# Mutating a minibinder against a GatB/YqeY domain-containing protein

The target was the GatB/YqeY domain-containing protein from Agathobacter rectalis.

Target sequence: MEKKIRTLIKDSMINKDKVALTTYKSVLENAQKLAKDKKEDVNDSYIITSIKKEIKQLEDLLSYCKDGTDKYAETKRKIDIATSLLPQMTSEDEILDYLTSNKVEKDMGLCMRVLKVKFKDTLDGKMASQVVKKYINS

Starting binder: SSEEEARELLELYRDREEFVEELLKEGDEGAYYFMVRVLRRWLQDENLAPYLREIFEKKIRETEVKIKKMSQ

This is the structural model for those sequences.
């Protein structure tokens, strides 16, 4: 993931895309800080954590922006850019197949813990909750 | 405004220098080729402020000297 983001930074500079450049640099710099605090090299887990944090901060900012303004459009574009960096998220079908194949006990808390252990950074908590509810009620 | 655009591009030029320095510290010899590629693309802008054109052209010449030394 780090090499991909560095390539996107290069492309953003070539194209004078300041919005994209700022987003990619923020993600990479935050991931580097997280890894440095742990005395580790940057890895995909730190990058995914940084992306999710960036999206959350941008969504908070977006809530203060009026629709139809340049700031709103810019902030929304940054969210889209950061979201595009996430690895392919675990699908509903993958979650359901895992729960069914392993005959996981039909308890909300247990299913969510099992899914977090299995899928970790690629699990969308809201989607997983919705799939677990379907599983429990089946 | 053209002044704001020139200031933003100069800011981006500085960001590019920082990024290139990081790549060089990591041993990425491609950093100099990237530097030249970026500036040549920016020089294609007909509305580029003359003082920026001089800065970019000088930097390209300096970087090309470094590239030649690397290829020996």

All structures and outcomes here were computed, by predicting each complex and evaluating its interface, rather than measured.

## Trial 1: leucine 12 to methionine, glutamate 22 to methionine, glutamate 46 to proline

In the binder's first helix, Leu12 lay against target Lys16. Neither Glu22, in the same helix, nor Glu46, in a loop, touched the target consistently.

Predicted binding was much weaker, so the starting binder remained the parent sequence. The complex could not be modelled reliably. Proline may have strained the loop, but no mutation was tested alone.

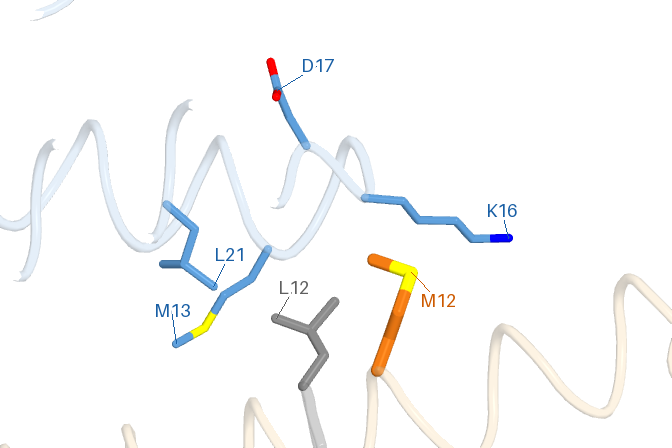
Leucine 12 to methionine near target Met13, Lys16 and Leu21, with the old side chain gray, the new one orange and target residues blue. In every panel, a dashed line is a polar contact in that particular model; the text counts only contacts that most of the models share.

## Trial 2: arginine 16 to alanine, arginine 41 to lysine, glutamate 54 to arginine

The binder's Arg16 (first helix) touched target Met13, and its Arg41 (second helix) touched target Ile14. Glu54, in the third helix, had no regular partner.

Predicted binding became much stronger, and this became the parent sequence. Ala16 and Lys41 kept the same partners, Arg54 found none, and binder Val38 gained contact with target Met13. Removing a bulky, charged arginine may have let the binder close around that greasy methionine, though the credit cannot be divided.

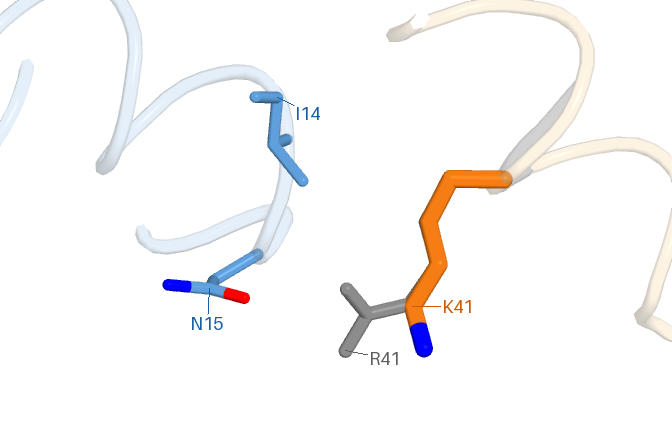
Arginine 41 to lysine beside target Ile14 and Asn15.

## Trial 3: leucine 12 to tyrosine, phenylalanine 34 to valine

Binder Leu12 rested on target Lys16, while Phe34, in the second helix, covered target Lys10, Met13 and Ile14.

The pair made predicted binding far weaker and was dropped. No dependable binding arrangement emerged. Valine offers less nonpolar surface than phenylalanine and tyrosine needs more room than leucine, so either could have contributed.

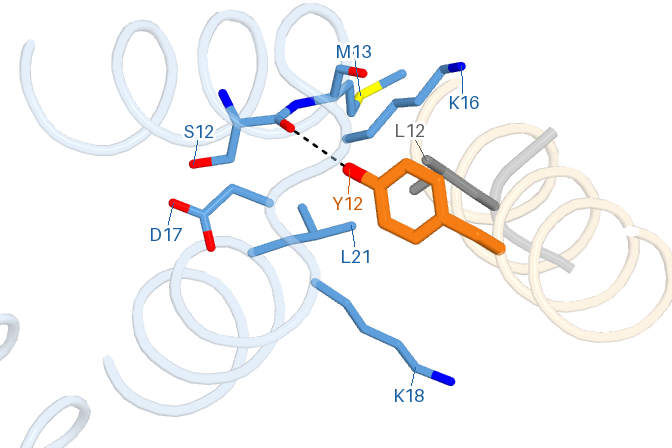
Leucine 12 to tyrosine near target Met13, Lys16, Lys18 and Leu21.

## Trial 4: leucine 12 to glutamate, leucine 23 to isoleucine

Both leucines sat in the binder's first helix, Leu12 against target Lys16 and Leu23 against target Arg6.

Predicted binding fell sharply, and the parent sequence stayed. The binder's placement was too uncertain to read contacts. Glutamate might seem a natural partner for lysine, but leucine probably served by covering the lysine's hydrocarbon stem.

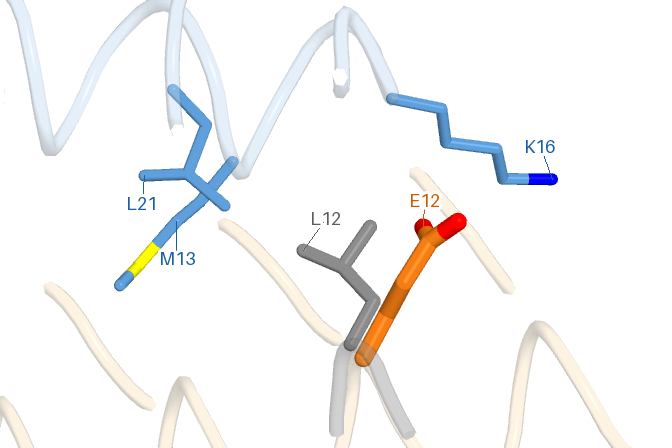
Leucine 12 to glutamate near target Met13, Lys16 and Leu21.

## Trial 5: aspartate 15 to glutamate, phenylalanine 19 to histidine

In the first helix, binder Asp15 formed a salt bridge with target Lys25, and Phe19 spanned target Ile9, Lys10 and Met13.

Predicted binding was weaker, so neither mutation was kept. Glu15 paired with target Lys18 instead, His19 touched only target Met13, and binder Val38 lost that methionine. The smaller, more polar ring probably covered this nonpolar patch less well.

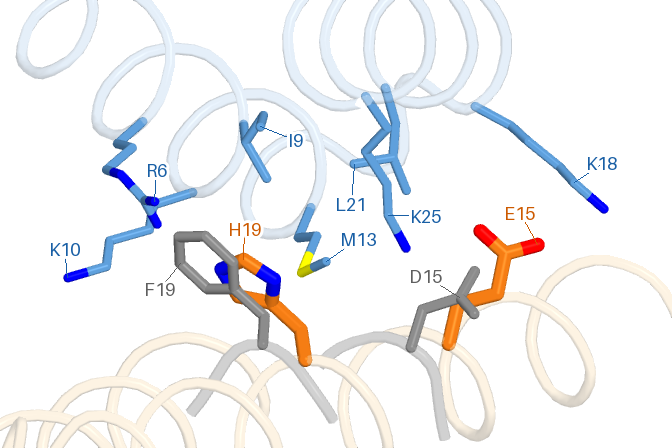
Phenylalanine 19 to histidine and aspartate 15 to glutamate near target Ile9, Met13, Lys18 and Lys25.

## Trial 6: leucine 9 to isoleucine, glutamate 11 to tyrosine, phenylalanine 19 to tryptophan

Along the binder's first helix, Leu9 touched target Lys16, Glu11 paired with target Lys18, and Phe19 covered target Ile9, Lys10 and Met13.

This combination was discarded, with much weaker predicted binding. Ile9 and Tyr11 only grazed their partners, and Trp19 traded target Lys10 for Arg6. Binder Leu12 gained target Lys18, but Val38 lost target Met13 and Ile14. The missing salt bridge and oversized ring were both plausible costs.

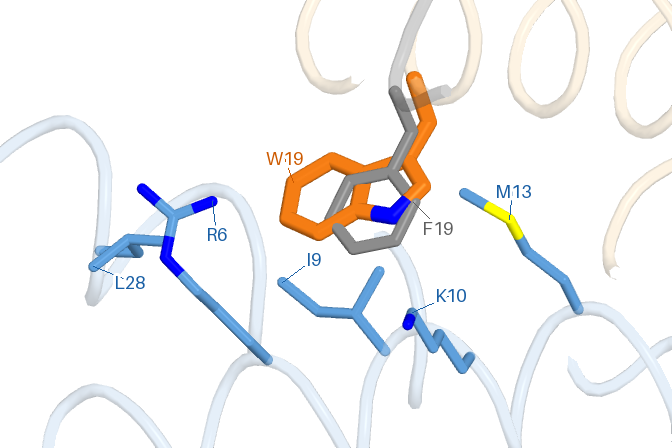
Phenylalanine 19 to tryptophan near target Arg6, Ile9, Lys10 and Met13.

## Trial 7: phenylalanine 19 to valine, leucine 23 to phenylalanine

Binder Phe19 lay across target Ile9, Lys10 and Met13. One turn further along, Leu23 met target Arg6.

Predicted binding was far weaker, leaving the parent sequence unchanged. Phe23 reached target Arg6, Ile9 and Lys10, and Val19 touched target Ile9, Met13 and Lys25. However, binder Arg37 and Trp42 lost contacts at target Met13 and Ile14, and binder Glu26 approached the similarly charged target Glu2. Moving the ring may have tilted the binder.

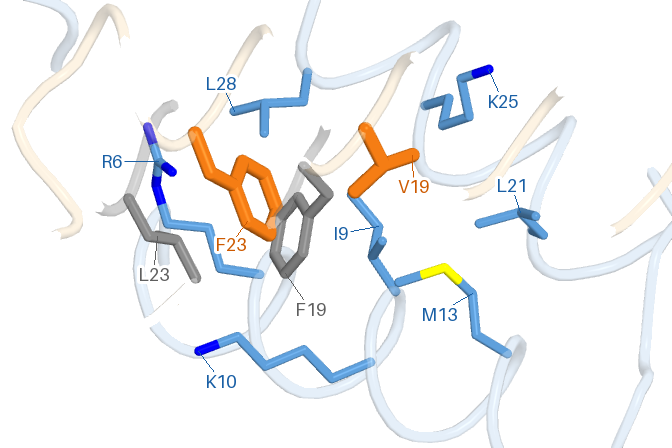
Phenylalanine 19 to valine and leucine 23 to phenylalanine near target Arg6, Ile9, Lys10 and Met13.

## Trial 8: glutamate 11 to tyrosine, leucine 12 to alanine, leucine 23 to proline

The binder's Glu11 bridged to target Lys18, while its Leu12 and Leu23 touched target Lys16 and Arg6, respectively.

Much weaker predicted binding ruled this set out. No trustworthy complex was obtained. The mutations removed a charge and some nonpolar surface, and proline, lacking a backbone NH, may have disrupted the first helix.

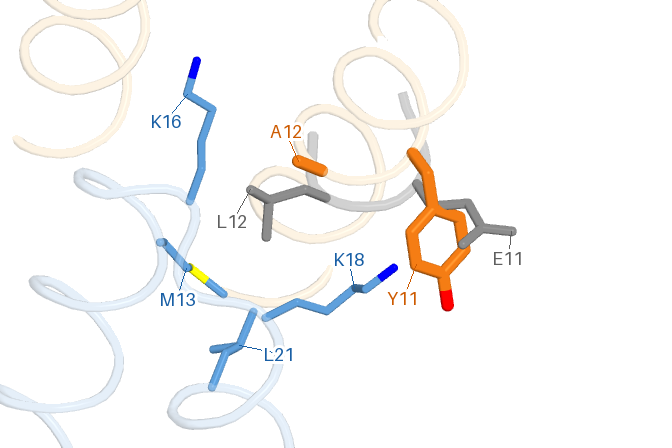
Leucine 12 to alanine and glutamate 11 to tyrosine near target Lys16, Lys18 and Leu21.

## Trial 9: phenylalanine 19 to valine, phenylalanine 34 to tryptophan, valine 38 to methionine

Binder Phe19, Phe34 and Val38 surrounded target Met13. Both phenylalanines also met target Lys10; Phe19 reached target Ile9, and the other two reached target Ile14.

Predicted binding weakened, and the parent sequence was retained. Trp34 and Met38 kept their partners, and binder Lys41 hydrogen-bonded to target Asn15. But Val19 held only target Met13, which binder Trp42 no longer lay against. Extra bulk on the second helix apparently could not replace the lost ring.

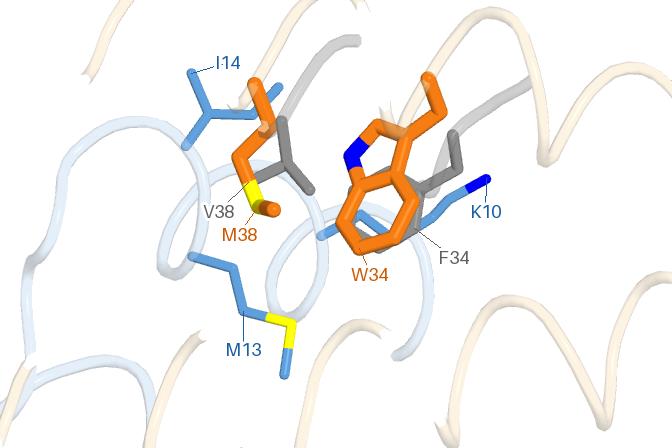
Phenylalanine 34 to tryptophan and valine 38 to methionine near target Lys10, Met13 and Ile14.

## Trial 10: leucine 9 to asparagine, leucine 12 to tyrosine, phenylalanine 19 to methionine

Binder Leu9 and Leu12 both leaned on target Lys16, and Phe19 covered target Ile9, Lys10 and Met13.

Predicted binding dropped steeply, so nothing carried forward. Yet Asn9 hydrogen-bonded to target Lys16, Tyr12 bonded to the backbone of target Lys16 and Lys18 and reached Leu21, and Met19 kept the phenylalanine's partners. Binder Val38 lost target Met13, but the contacts hardly explained so large a decline.

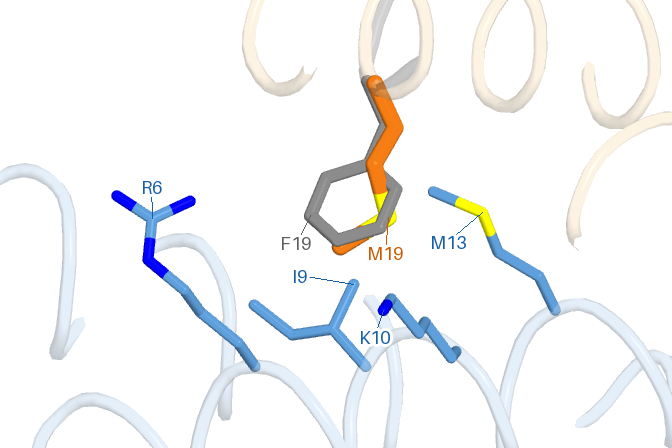
Phenylalanine 19 to methionine near target Arg6, Ile9, Lys10 and Met13.

## Trial 11: leucine 12 to methionine, tyrosine 33 to proline, arginine 37 to glutamate

Binder Leu12 touched target Lys16. In the second helix, Arg37 touched target Ile14, and Tyr33 had no lasting contact.

Predicted binding was essentially unchanged, and the parent sequence stayed. Met12 spread across target Met13, Lys16, Lys18 and Leu21, while Pro33 made no steady contact. Glu37 only brushed target Ile14, and binder Trp42 lost its hydrogen bond to that residue's backbone. Gains and losses may have cancelled.

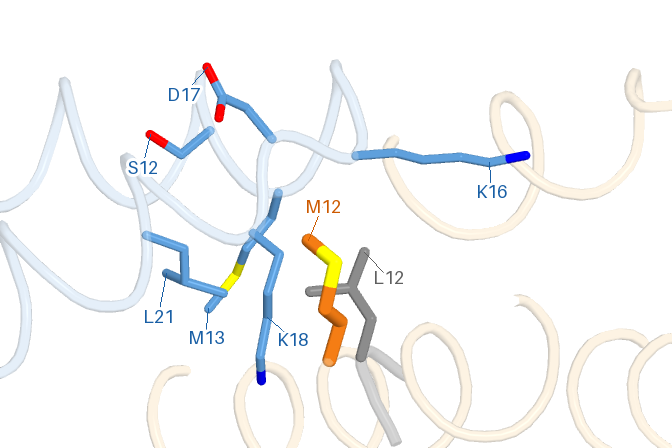
Leucine 12 to methionine among target Met13, Lys16, Lys18 and Leu21.

## Trial 12: leucine 9 to glutamine, leucine 23 to valine, valine 38 to phenylalanine

The binder's Leu9 met target Lys16, its Leu23 met target Arg6, and its Val38 sat against target Met13 and Ile14.

The variant was set aside because predicted binding was much weaker. The modelling settled on no convincing complex. A rigid ring at 38 may have crowded the interface, although either leucine replacement could also have mattered.

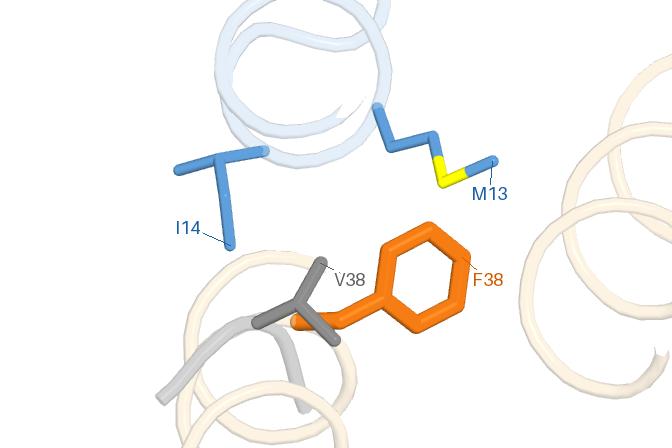
Valine 38 to phenylalanine beside target Met13 and Ile14.

## Trial 13: phenylalanine 19 to asparagine, phenylalanine 34 to tyrosine

These binder rings shared target Lys10 and Met13, with Phe19 also touching target Ile9 and Phe34 target Ile14.

Predicted binding came out far weaker, and both mutations were dropped. Asn19 made only glancing contacts, and Tyr34 kept only target Lys10. Binder Glu26 lost its salt bridge to target Arg6, and binder Val38 lost target Met13. Polar groups probably suited this greasy patch poorly.

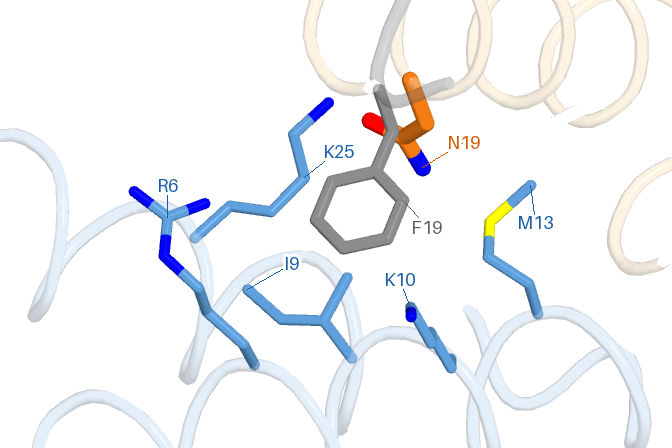
Phenylalanine 19 to asparagine near target Ile9, Met13 and Lys25.

## Trial 14: leucine 9 to tyrosine, phenylalanine 34 to aspartate

Binder Leu9 rested against target Lys16, and Phe34 against target Lys10, Met13 and Ile14.

With predicted binding weaker, the parent sequence held. Tyr9 hydrogen-bonded to target Lys16, but binder Asp45 lost its salt bridge there. Asp34 paired with target Lys10 while giving up Met13 and Ile14. The new polar contacts probably did not repay the lost nonpolar cover.

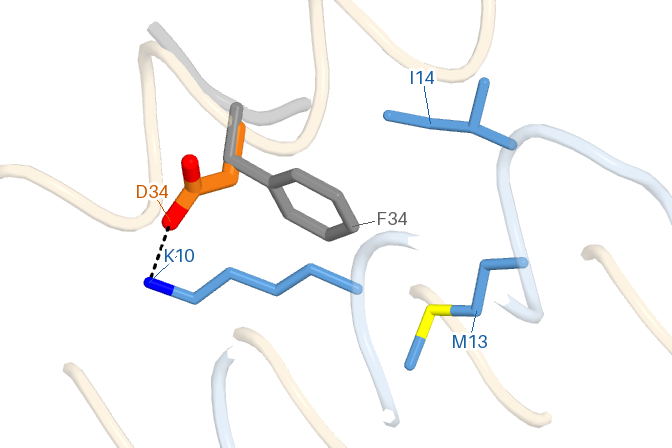
Phenylalanine 34 to aspartate near target Lys10, Met13 and Ile14.

## Trial 15: leucine 12 to methionine, glutamate 22 to methionine

In the binder's first helix, Leu12 touched target Lys16, and Glu22 had no consistent partner.

Predicted binding was stronger, making this the new parent sequence. Met12 reached target Met13, Lys16, Lys18 and Leu21, while Met22 skimmed target Arg6, Leu28 and Gln32. Binder Asp15 settled against target Leu21 and Lys25, and binder Glu18 paired with that lysine. Broader first-helix contact apparently outweighed the loss of binder Arg37, Lys41 and Trp42 contacts with target Ile14.

Both methionines had appeared in trial 1, which cast suspicion on that trial's Pro46, although the parent sequence also differed.

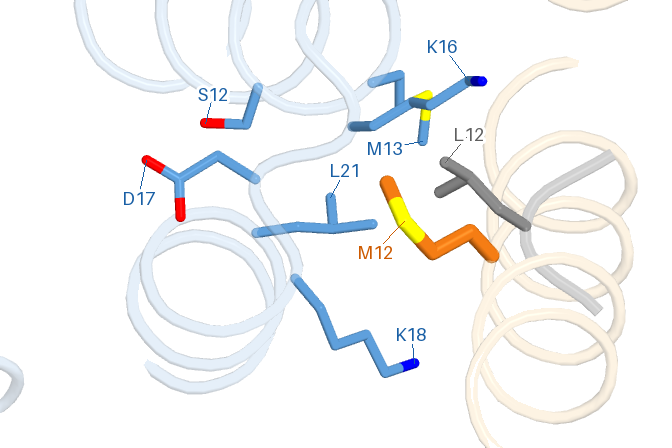
Leucine 12 to methionine near target Met13, Lys16, Lys18 and Leu21.

## Trial 16: tyrosine 13 to phenylalanine, glutamate 29 to arginine, proline 50 to glycine

Binder Tyr13, Glu29 and Pro50, in the first, second and third helices, had no persistent target contacts.

Predicted binding stayed about the same, and the mutations were not adopted. Their replacements made no steady contacts either, which probably explained the indifference.

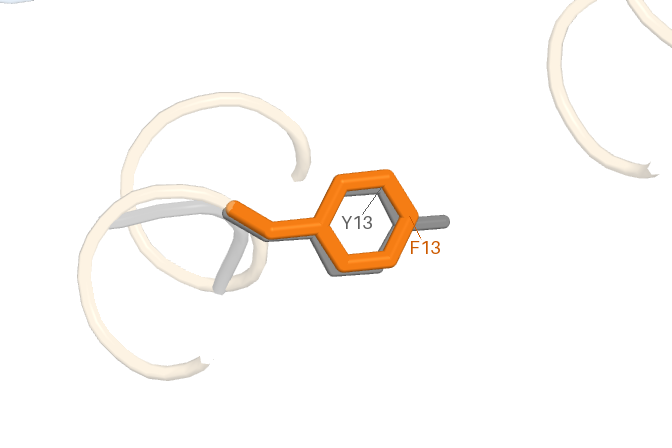
Tyrosine 13 to phenylalanine, with no target residue close enough to be drawn.

## What this target wants from a binder

The best design came from trial 15. It carried Met12, Ala16, Met22, Lys41 and Arg54, with a confidently modelled interface and much stronger predicted binding than the start.

Final binder: SSEEEARELLEMYRDAEEFVEMLLKEGDEGAYYFMVRVLRKWLQDENLAPYLRRIFEKKIRETEVKIKKMSQ

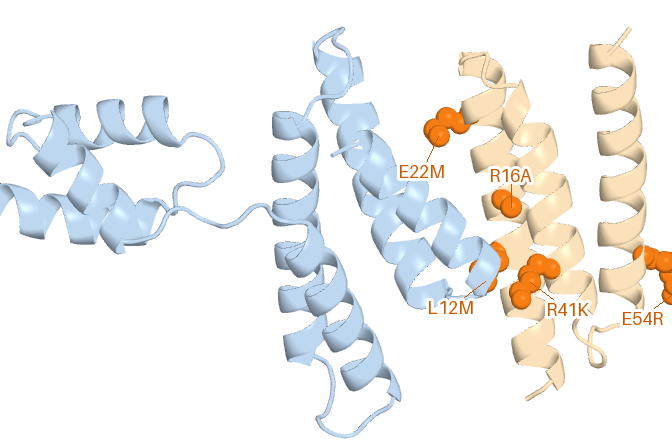
The final complex, with the target pale blue, the binder pale orange and side chains that differ from the start as orange spheres.

The predictions favored nonpolar cover around target Met13: binder Phe19 and Phe34, a small Ala16, a flexible Met12 extending to target Leu21, and Trp42, which also hydrogen-bonded to the Met13 backbone. Binder Leu9 covered target Lys16. Around this core they favored acidic binder residues facing basic target ones: Glu11 with Lys18, Asp15 with Lys18 and Lys25, Glu18 with Lys25, Glu26 with Arg6, and Asp45 with Lys16.

They argued against replacing either phenylalanine, trading nonpolar cover for polar contacts, or putting tyrosine, glutamate or alanine at binder position 12. Variants that altered binder Leu9, Glu11, Leu23 or Val38 also all had weaker predicted binding. Because mutations always came in groups, these single-position preferences remained inferences.